What makes a better minibinder for an Oscillospiraceae NUDIX hydrolase

The target was a NUDIX hydrolase from an Oscillospiraceae bacterium, and the binder was a 68-residue miniprotein. All structures and binding outcomes here were computed, not measured.

Target sequence: MPFYEQKTAGKKVFSGKVFDVHVDEVVQSDGRNTVREVVEHCGGVCIAAVDDEENIYFVKQYRYAAGKELLELPAGKLGKGEQPEAAALRELKEETGVVSSNIYFLGKFLPTPGYSSEIIYLYYAKIASVGEQSLDEGELLACEKMNINDAVRMAVNGKIEDGKTIALLLMVDGLRKMRQKDEK

Starting design: MSIYEEFRDVLRRSEGLDQASRFQRLAEFQNASPLSPSEMRELFSAFGLSDREFDAFLDFYLDELFRN

Modelled complex:
């Protein structure tokens, strides 16, 4: 039998601009009752955009909750009713000016499933052209480009701390190396 | 419409196309849904497509992704 928990009662205790918080009563699959504190979040996308010279686009921005500037792959929240593929193309262009020729879904990343509903959809993107950034009002971020092997080395050496960025870099590197071995 | 019904429609609309053209339609479906490779494998299995056919599709998908 799979494990499950079924909501029996619940209360939204916070309604914010970015997320809501619920405190739910649940019954577990073995019949026990417990309480779950859940952060409800609309989810987002994260994009590994790689050019023909094996360079990958990064952004650098201040993350208030972490209290510091982080180096991250381009990312953003899903809009209301927006499909993940459309959000990925939009966020990539807005943050880096990159227009993608082809985009590929690689999988889901759950940043903190212990208490958050957030799902980040991970994409690989090929580049068609590069234009100007079109940042949202109040957004401050810088765009950088580096060789993907250097980026992966940074992730392995602990110089990248953003979880979705580490995950996506290592996924892309793993897929590249698997394909290279199969081609021999 | 369920993901199974959508997949069935893609298979029907791509009937008679060569393999590369059919795989392109399936890749577009995978990305738009979106579906992981493991979820696509489950759909192939549910519609009686062999593991060999899925492996060929996955090779196509990865080739398109990393082709310069």
């Amino acid at each position: 039998m799979p494990f499950y928990e079924q909501k029996t009662a619940g209360k939204k205790v916070f309604s914010g601009k970015v997320f809501d918080v619920h405190v739910d009563e649940v019954v577990q699959s073995d019949g026990r009752n417990t309480v779950r504190e859940v952060v409800e979040h609309c989810g987002g996308v994260c994009i590994a955009a790689v050019d023909d010279e094996e360079n990958i686009y990064f952004v650098k921005q201040y993350r208030y909750a972490a209290g510091k500037e982080l180096l991250e792959l381009p990312a953003g929240k899903l809009g209301k009713g927006e499909q993940p593929e459309a959000a990925a193309l939009r966020e990539l262009k807005e943050e880096t000016g990159v227009v993608s020729s082809n985009i590929y879904f690689l999988g889901k990343f759950l940043p903190t499933p212990g208490y958050s509903s957030e799902i980040i959809y991970l994409y690989y993107a090929k580049i068609a052209s590069v234009g100007e950034q079109s940042l949202d009002e109040g957004e401050l971020l810088a765009c950088e480009k580096m060789n993907i092997n250097d980026a992966v080395r940074m992730a392995v050496n602990g110089k990248i701390e953003d979880g979705k960025t580490i995950a996506l870099l290592l996924m892309v590197d793993g897929l590249r190396k698997m394909r290279q071995k199969d081609e021999k | 419409m369920s993901i199974y019904e959508e997949f069935r429609d893609v298979l029907r609309r791509s009937e008679g196309l060569d393999q590369a053209s059919r795989f392109q339609r399936l890749a577009e479906f995978q990305n738009a849904s979106p579906l992981s490779p493991s979820e696509m494998r489950e759909l192939f299995s549910a519609f009686g497509l062999s593991d060999r056919e899925f492996d060929a599709f996955l090779d196509f998908y990865l080739d398109e992704l990393f082709r310069n």

The starting binder lay against the target's strands and neighbouring helices. Binder Asn31, in helix 2, hydrogen-bonded to the backbone of target Ile103 and Phe105, while loop residue Pro34 rested against target Pro84, Phe105 and Tyr121. In helix 4, binder Tyr61, Glu64 and Leu65 gathered around target Tyr104, Asp63 formed a salt bridge with target Arg179, and Phe66 lay among target Tyr124, Leu175, Arg176 and Arg179. All substitutions below were in the binder.

1. Changing leucine 35 to glutamine and glutamate 64 to isoleucine left predicted binding about the same as the start. Leu35 had only grazed target Phe105, and Glu64 had hydrogen-bonded to target Tyr104 and Lys126 through its backbone, which isoleucine also offers. The new pose was too uncertain to interpret, and the start remained the best design so far.

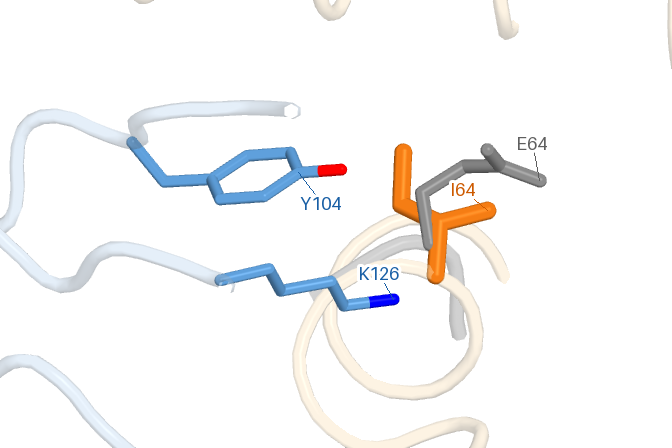
Glutamate 64 to isoleucine beside target Tyr104 and Lys126, with the old side chain gray, the new one orange and target residues blue. Each close-up shows one of several predicted models, with close polar atoms joined by dashes; a bond that most other predictions lack is treated as absent in the text.

2. With glutamate 64 to aspartate and phenylalanine 66 to isoleucine, the design was predicted to bind more weakly. No reliable pose emerged. Both side chains shrank, and isoleucine may have covered less of the surface between target Tyr124 and Leu175 than the ring had.

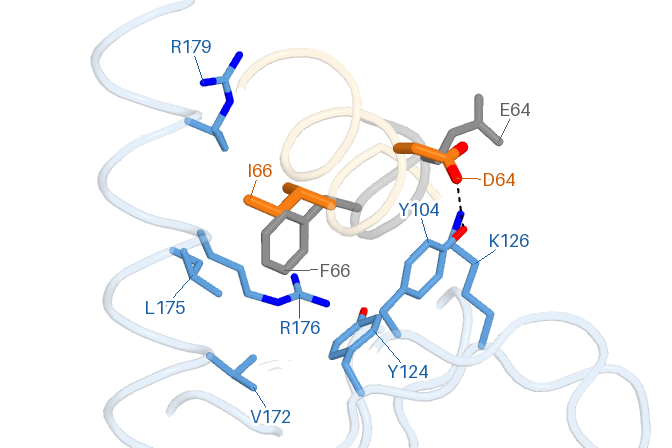
Phenylalanine 66 to isoleucine and glutamate 64 to aspartate, with target Tyr104, Tyr124, Lys126 and Leu175.

3. Asparagine 31 to glycine, paired with aspartate 63 to phenylalanine, gave a poorer predicted binder. Its placement was uncertain, but glycine has no side chain to bond with the target's strand, and phenylalanine cannot form a salt bridge with target Arg179. Either loss could have mattered.

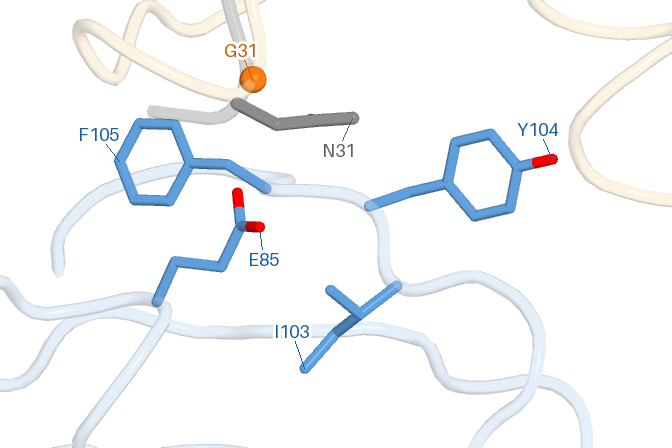
Asparagine 31 to glycine near target Ile103, Tyr104 and Phe105.

4. The design carrying leucine 62 to lysine and leucine 65 to tyrosine was predicted to bind more weakly. Leu62 had brushed target Leu175 and Arg179, and Leu65 had packed against target Tyr104 and Tyr124. Without a dependable pose, repulsion from Arg179 and crowding between the tyrosines were only possibilities.

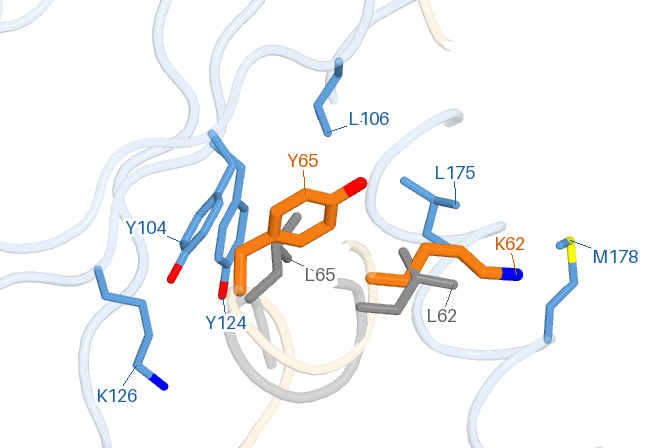
Leucine 65 to tyrosine and leucine 62 to lysine, with target Tyr104, Tyr124, Leu175 and Met178.

5. Tyrosine 61 to tryptophan and glutamate 64 to leucine produced a far better predicted binder. Tyr61 had contacted target Tyr104 and the Phe105 backbone; Trp61 instead packed against target Leu106 and Leu175, a nonpolar patch suited to its broad ring. Leu64 kept the glutamate's contacts without its charge. Binder Leu62 also settled against target Met178 and Arg179, and the backbone of binder Phe66 bonded to Arg179. Better hydrophobic packing was a plausible cause, though neither substitution was tested alone. This became the best design so far, and both were carried forward.

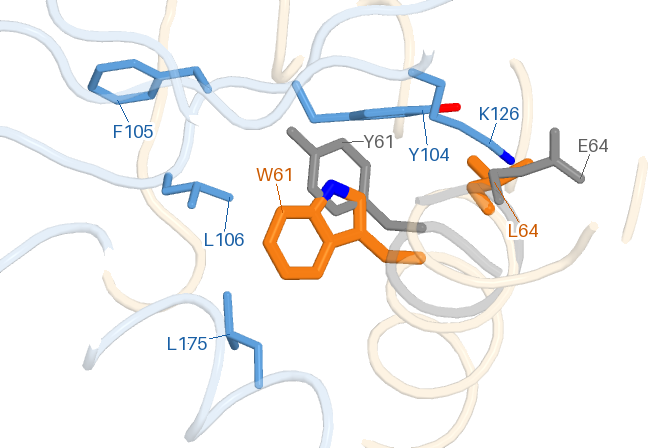
Tyrosine 61 to tryptophan and glutamate 64 to leucine, with target Tyr104, Leu106, Lys126 and Leu175.

6. Glutamate 15 to alanine and aspartate 18 to serine made no appreciable difference to predicted binding. These loop positions had no lasting contact with the target before or after, which probably explained the indifference. Neither substitution was kept.

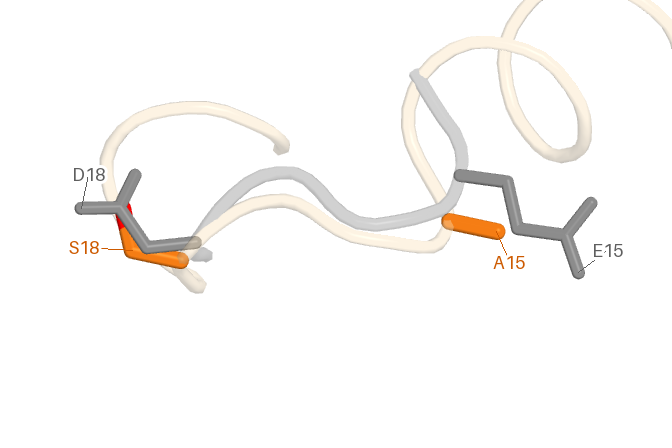
Glutamate 15 to alanine and aspartate 18 to serine, with no target residue close enough to draw.

7. After leucine 35 to tyrosine and phenylalanine 66 to tyrosine, the design was predicted to bind much more weakly. Position 35 gained bulk beside target Phe105, and position 66 gained a hydroxyl where its ring had packed against target Tyr124 and Leu175. The complex could not be placed with confidence, so the cause stayed open.

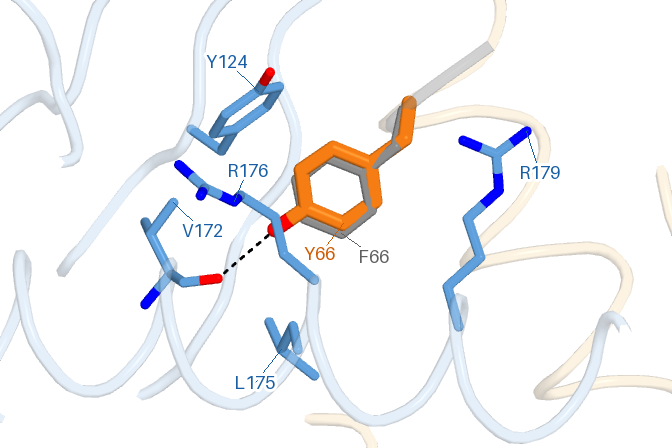
Phenylalanine 66 to tyrosine among target Tyr124, Val172, Leu175, Arg176 and Arg179.

8. The design with proline 34 to leucine and arginine 67 to glycine was predicted to bind more tightly. In the best design so far, Pro34 had reached only target Phe105, whereas Leu34 also reached Pro84 and Tyr121. Gly67 preserved the backbone hydrogen bond to target Lys126 while removing a positive charge beside that lysine. Fuller packing, less repulsion or both may have helped, and this design took over as the best so far.

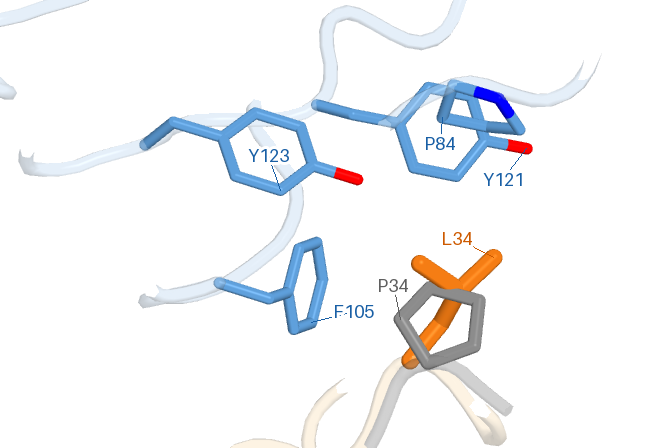
Proline 34 to leucine beside target Pro84, Phe105, Tyr121 and Tyr123.

9. A far poorer predicted binder came from leucine 35 to valine with leucine 65 to phenylalanine. Val35 still only grazed target Phe105. Phe65 added target Leu106 to its contacts with Tyr104 and Tyr124, but binder Leu62 lost target Met178 and binder Gly67 lost its bond to target Lys126. The larger ring may have nudged the helix out of place.

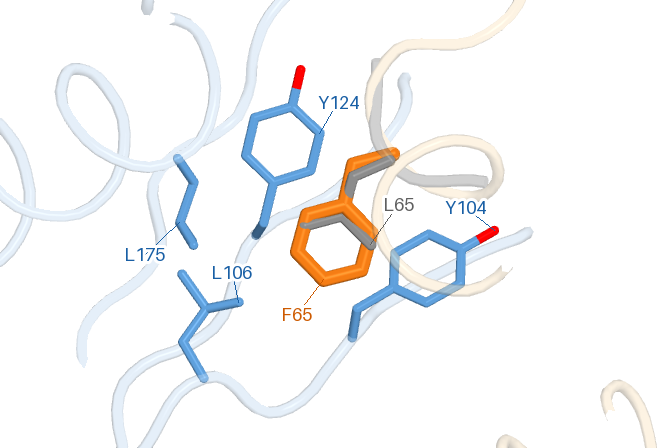
Leucine 65 to phenylalanine among target Tyr104, Leu106, Tyr124 and Leu175.

10. With leucine 65 to glutamate and glycine 67 to serine, the design was predicted to bind far more weakly. The binder shifted, and neither new residue held a contact. Binder Trp61 left target Leu175, and Leu62 left target Met178 and Arg179, although binder Gln30, Asn31 and Pro37 found new contacts. A charge between target Tyr104 and Tyr124 would be costly to bury, which may have driven the movement.

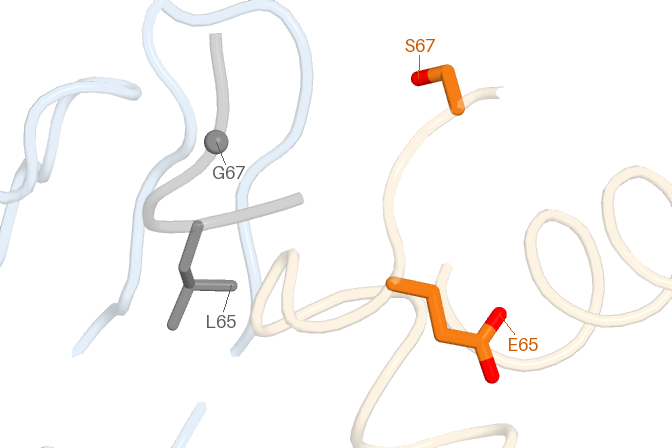
Leucine 65 to glutamate and glycine 67 to serine, with the old binder overlaid on the new pose and no target residue near enough to draw.

11. Asparagine 31 to threonine and leucine 34 to isoleucine yielded a poorer predicted binder. Ile34 touched the same target residues as leucine. Thr31 packed against target Tyr104 and Phe105 and still bonded to the Phe105 backbone, but lost the bond to Ile103. An amide may bridge those two sites better than a hydroxyl.

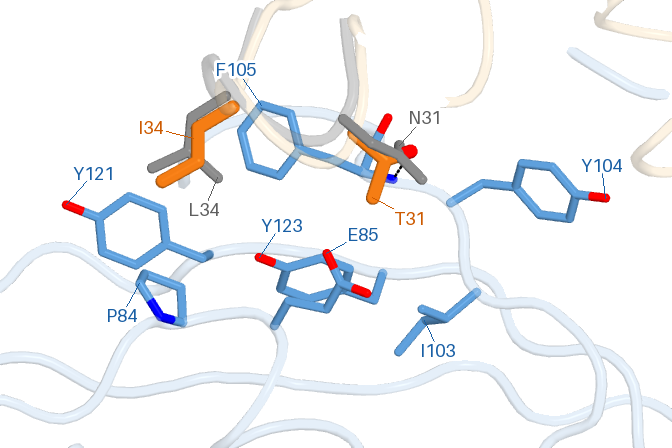
Leucine 34 to isoleucine and asparagine 31 to threonine, with target Pro84, Ile103, Phe105 and Tyr121.

12. Combining leucine 35 to phenylalanine with phenylalanine 66 to tyrosine gave a much poorer predicted binder. Phe35 remained marginal against target Phe105. Tyr66 kept the ring's packing and bonded to the backbone of target Val172, but its own backbone bond to target Arg179 disappeared; binder Gln30 gained a bond to the Phe105 backbone. These contacts did not explain so large a drop. As in design 7, Tyr66 came with an aromatic residue at 35, so neither could be blamed alone.

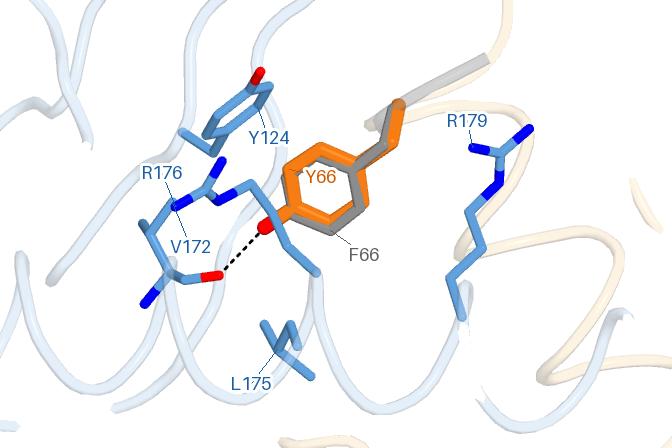
Phenylalanine 66 to tyrosine, with target Tyr124, Val172, Leu175, Arg176 and Arg179.

13. The design bearing asparagine 31 to aspartate and leucine 64 to arginine was predicted to bind much more weakly. Asp31 kept the bond to target Phe105 but lost that to Ile103, perhaps because it lacks the amide's hydrogen donor. Arg64 kept leucine's contacts and added a backbone bond to target Tyr104, though its charge may have been unwelcome near target Lys126.

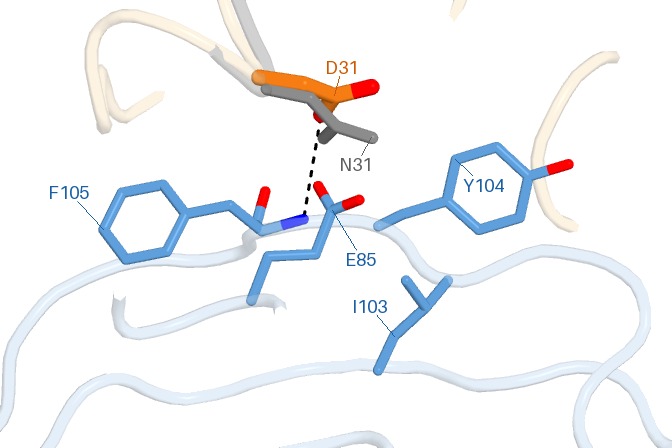
Asparagine 31 to aspartate near target Glu85, Ile103 and Phe105.

14. Leucine 34 to phenylalanine and leucine 58 to isoleucine made a poorer predicted binder. Phe34 still met target Pro84, Phe105 and Tyr121, and position 58, in helix 4, still just brushed target Met178. The unchanged contacts offered no explanation.

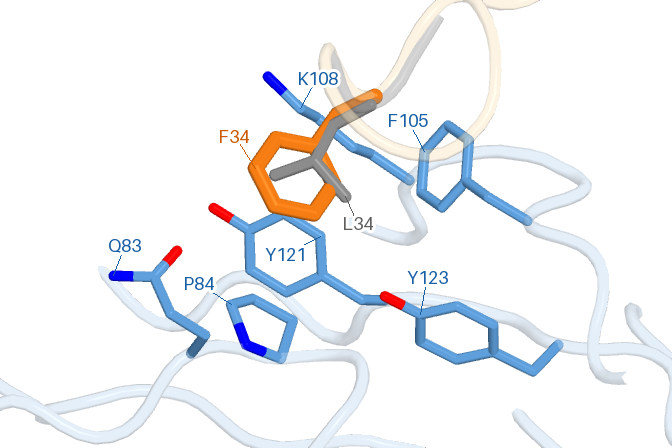
Leucine 34 to phenylalanine beside target Pro84, Phe105, Tyr121 and Tyr123.

15. With asparagine 31 to leucine and phenylalanine 66 to glutamine, the design was predicted to bind far more weakly. No trustworthy pose was found. Leucine's side chain cannot hydrogen-bond to the target's strand, and polar glutamine was probably a poor replacement for a ring against target Val172 and Leu175.

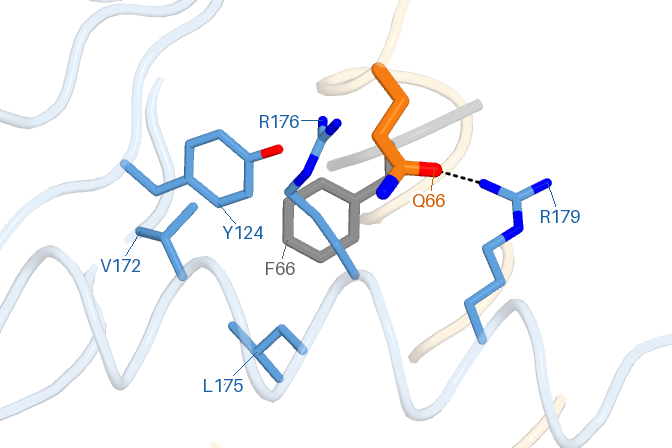
Phenylalanine 66 to glutamine among target Tyr124, Val172, Leu175, Arg176 and Arg179.

16. Leucine 64 to isoleucine together with phenylalanine 66 to valine resulted in a far poorer predicted binder. Both positions lost steady contact, and binder Trp61, Leu62 and Gly67 let go of target Leu175, Met178 and Lys126, respectively. Both new residues are beta-branched and less suited to helices, and valine is much smaller than phenylalanine, so the helix end may have come loose.

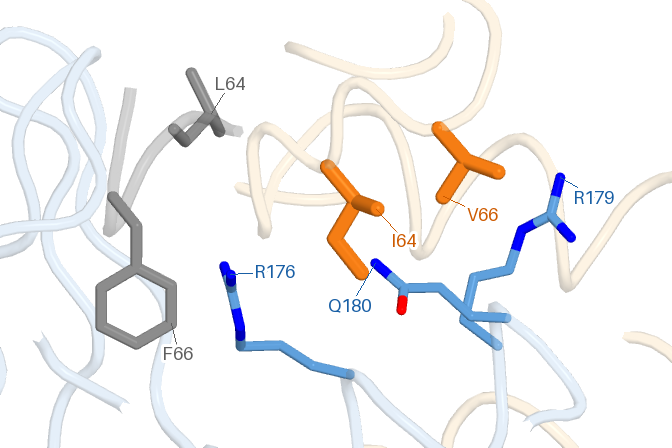
Phenylalanine 66 to valine and leucine 64 to isoleucine, with the old binder overlaid on the new pose near target Arg176, Arg179 and Gln180.

The best overall was design 8, carrying Leu34, Trp61, Leu64 and Gly67. It was predicted to bind far more tightly than the start, with a confidently modelled interface.

Final design: MSIYEEFRDVLRRSEGLDQASRFQRLAEFQNASLLSPSEMRELFSAFGLSDREFDAFLDFWLDLLFGN

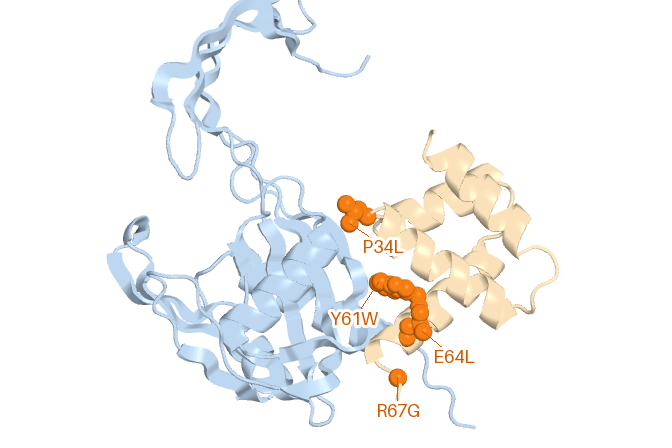
The whole final complex, with the target pale blue, the binder pale orange and side chains that differ from the start as orange spheres.

Because substitutions came in pairs, preferences at single positions were inferences. The predictions favored a largely hydrophobic face on binder helix 4: tryptophan at 61 against target Leu106 and Leu175, leucine at 62 against Met178, leucines at 64 and 65 against Tyr104, and phenylalanine at 66 between Tyr124 and the helix bearing Leu175. Binder Asp63 paired with target Arg179, and Gly67 offered target Lys126 a backbone bond without a competing charge. Elsewhere on the binder, they favored asparagine at 31, bridging the backbone of target Ile103 and Phe105, and leucine at 34, against target Pro84, Phe105 and Tyr121. They argued against replacing binder Asn31 or Phe66, putting an aromatic or acidic residue at 65, and placing positive charge near target Lys126 or Arg179.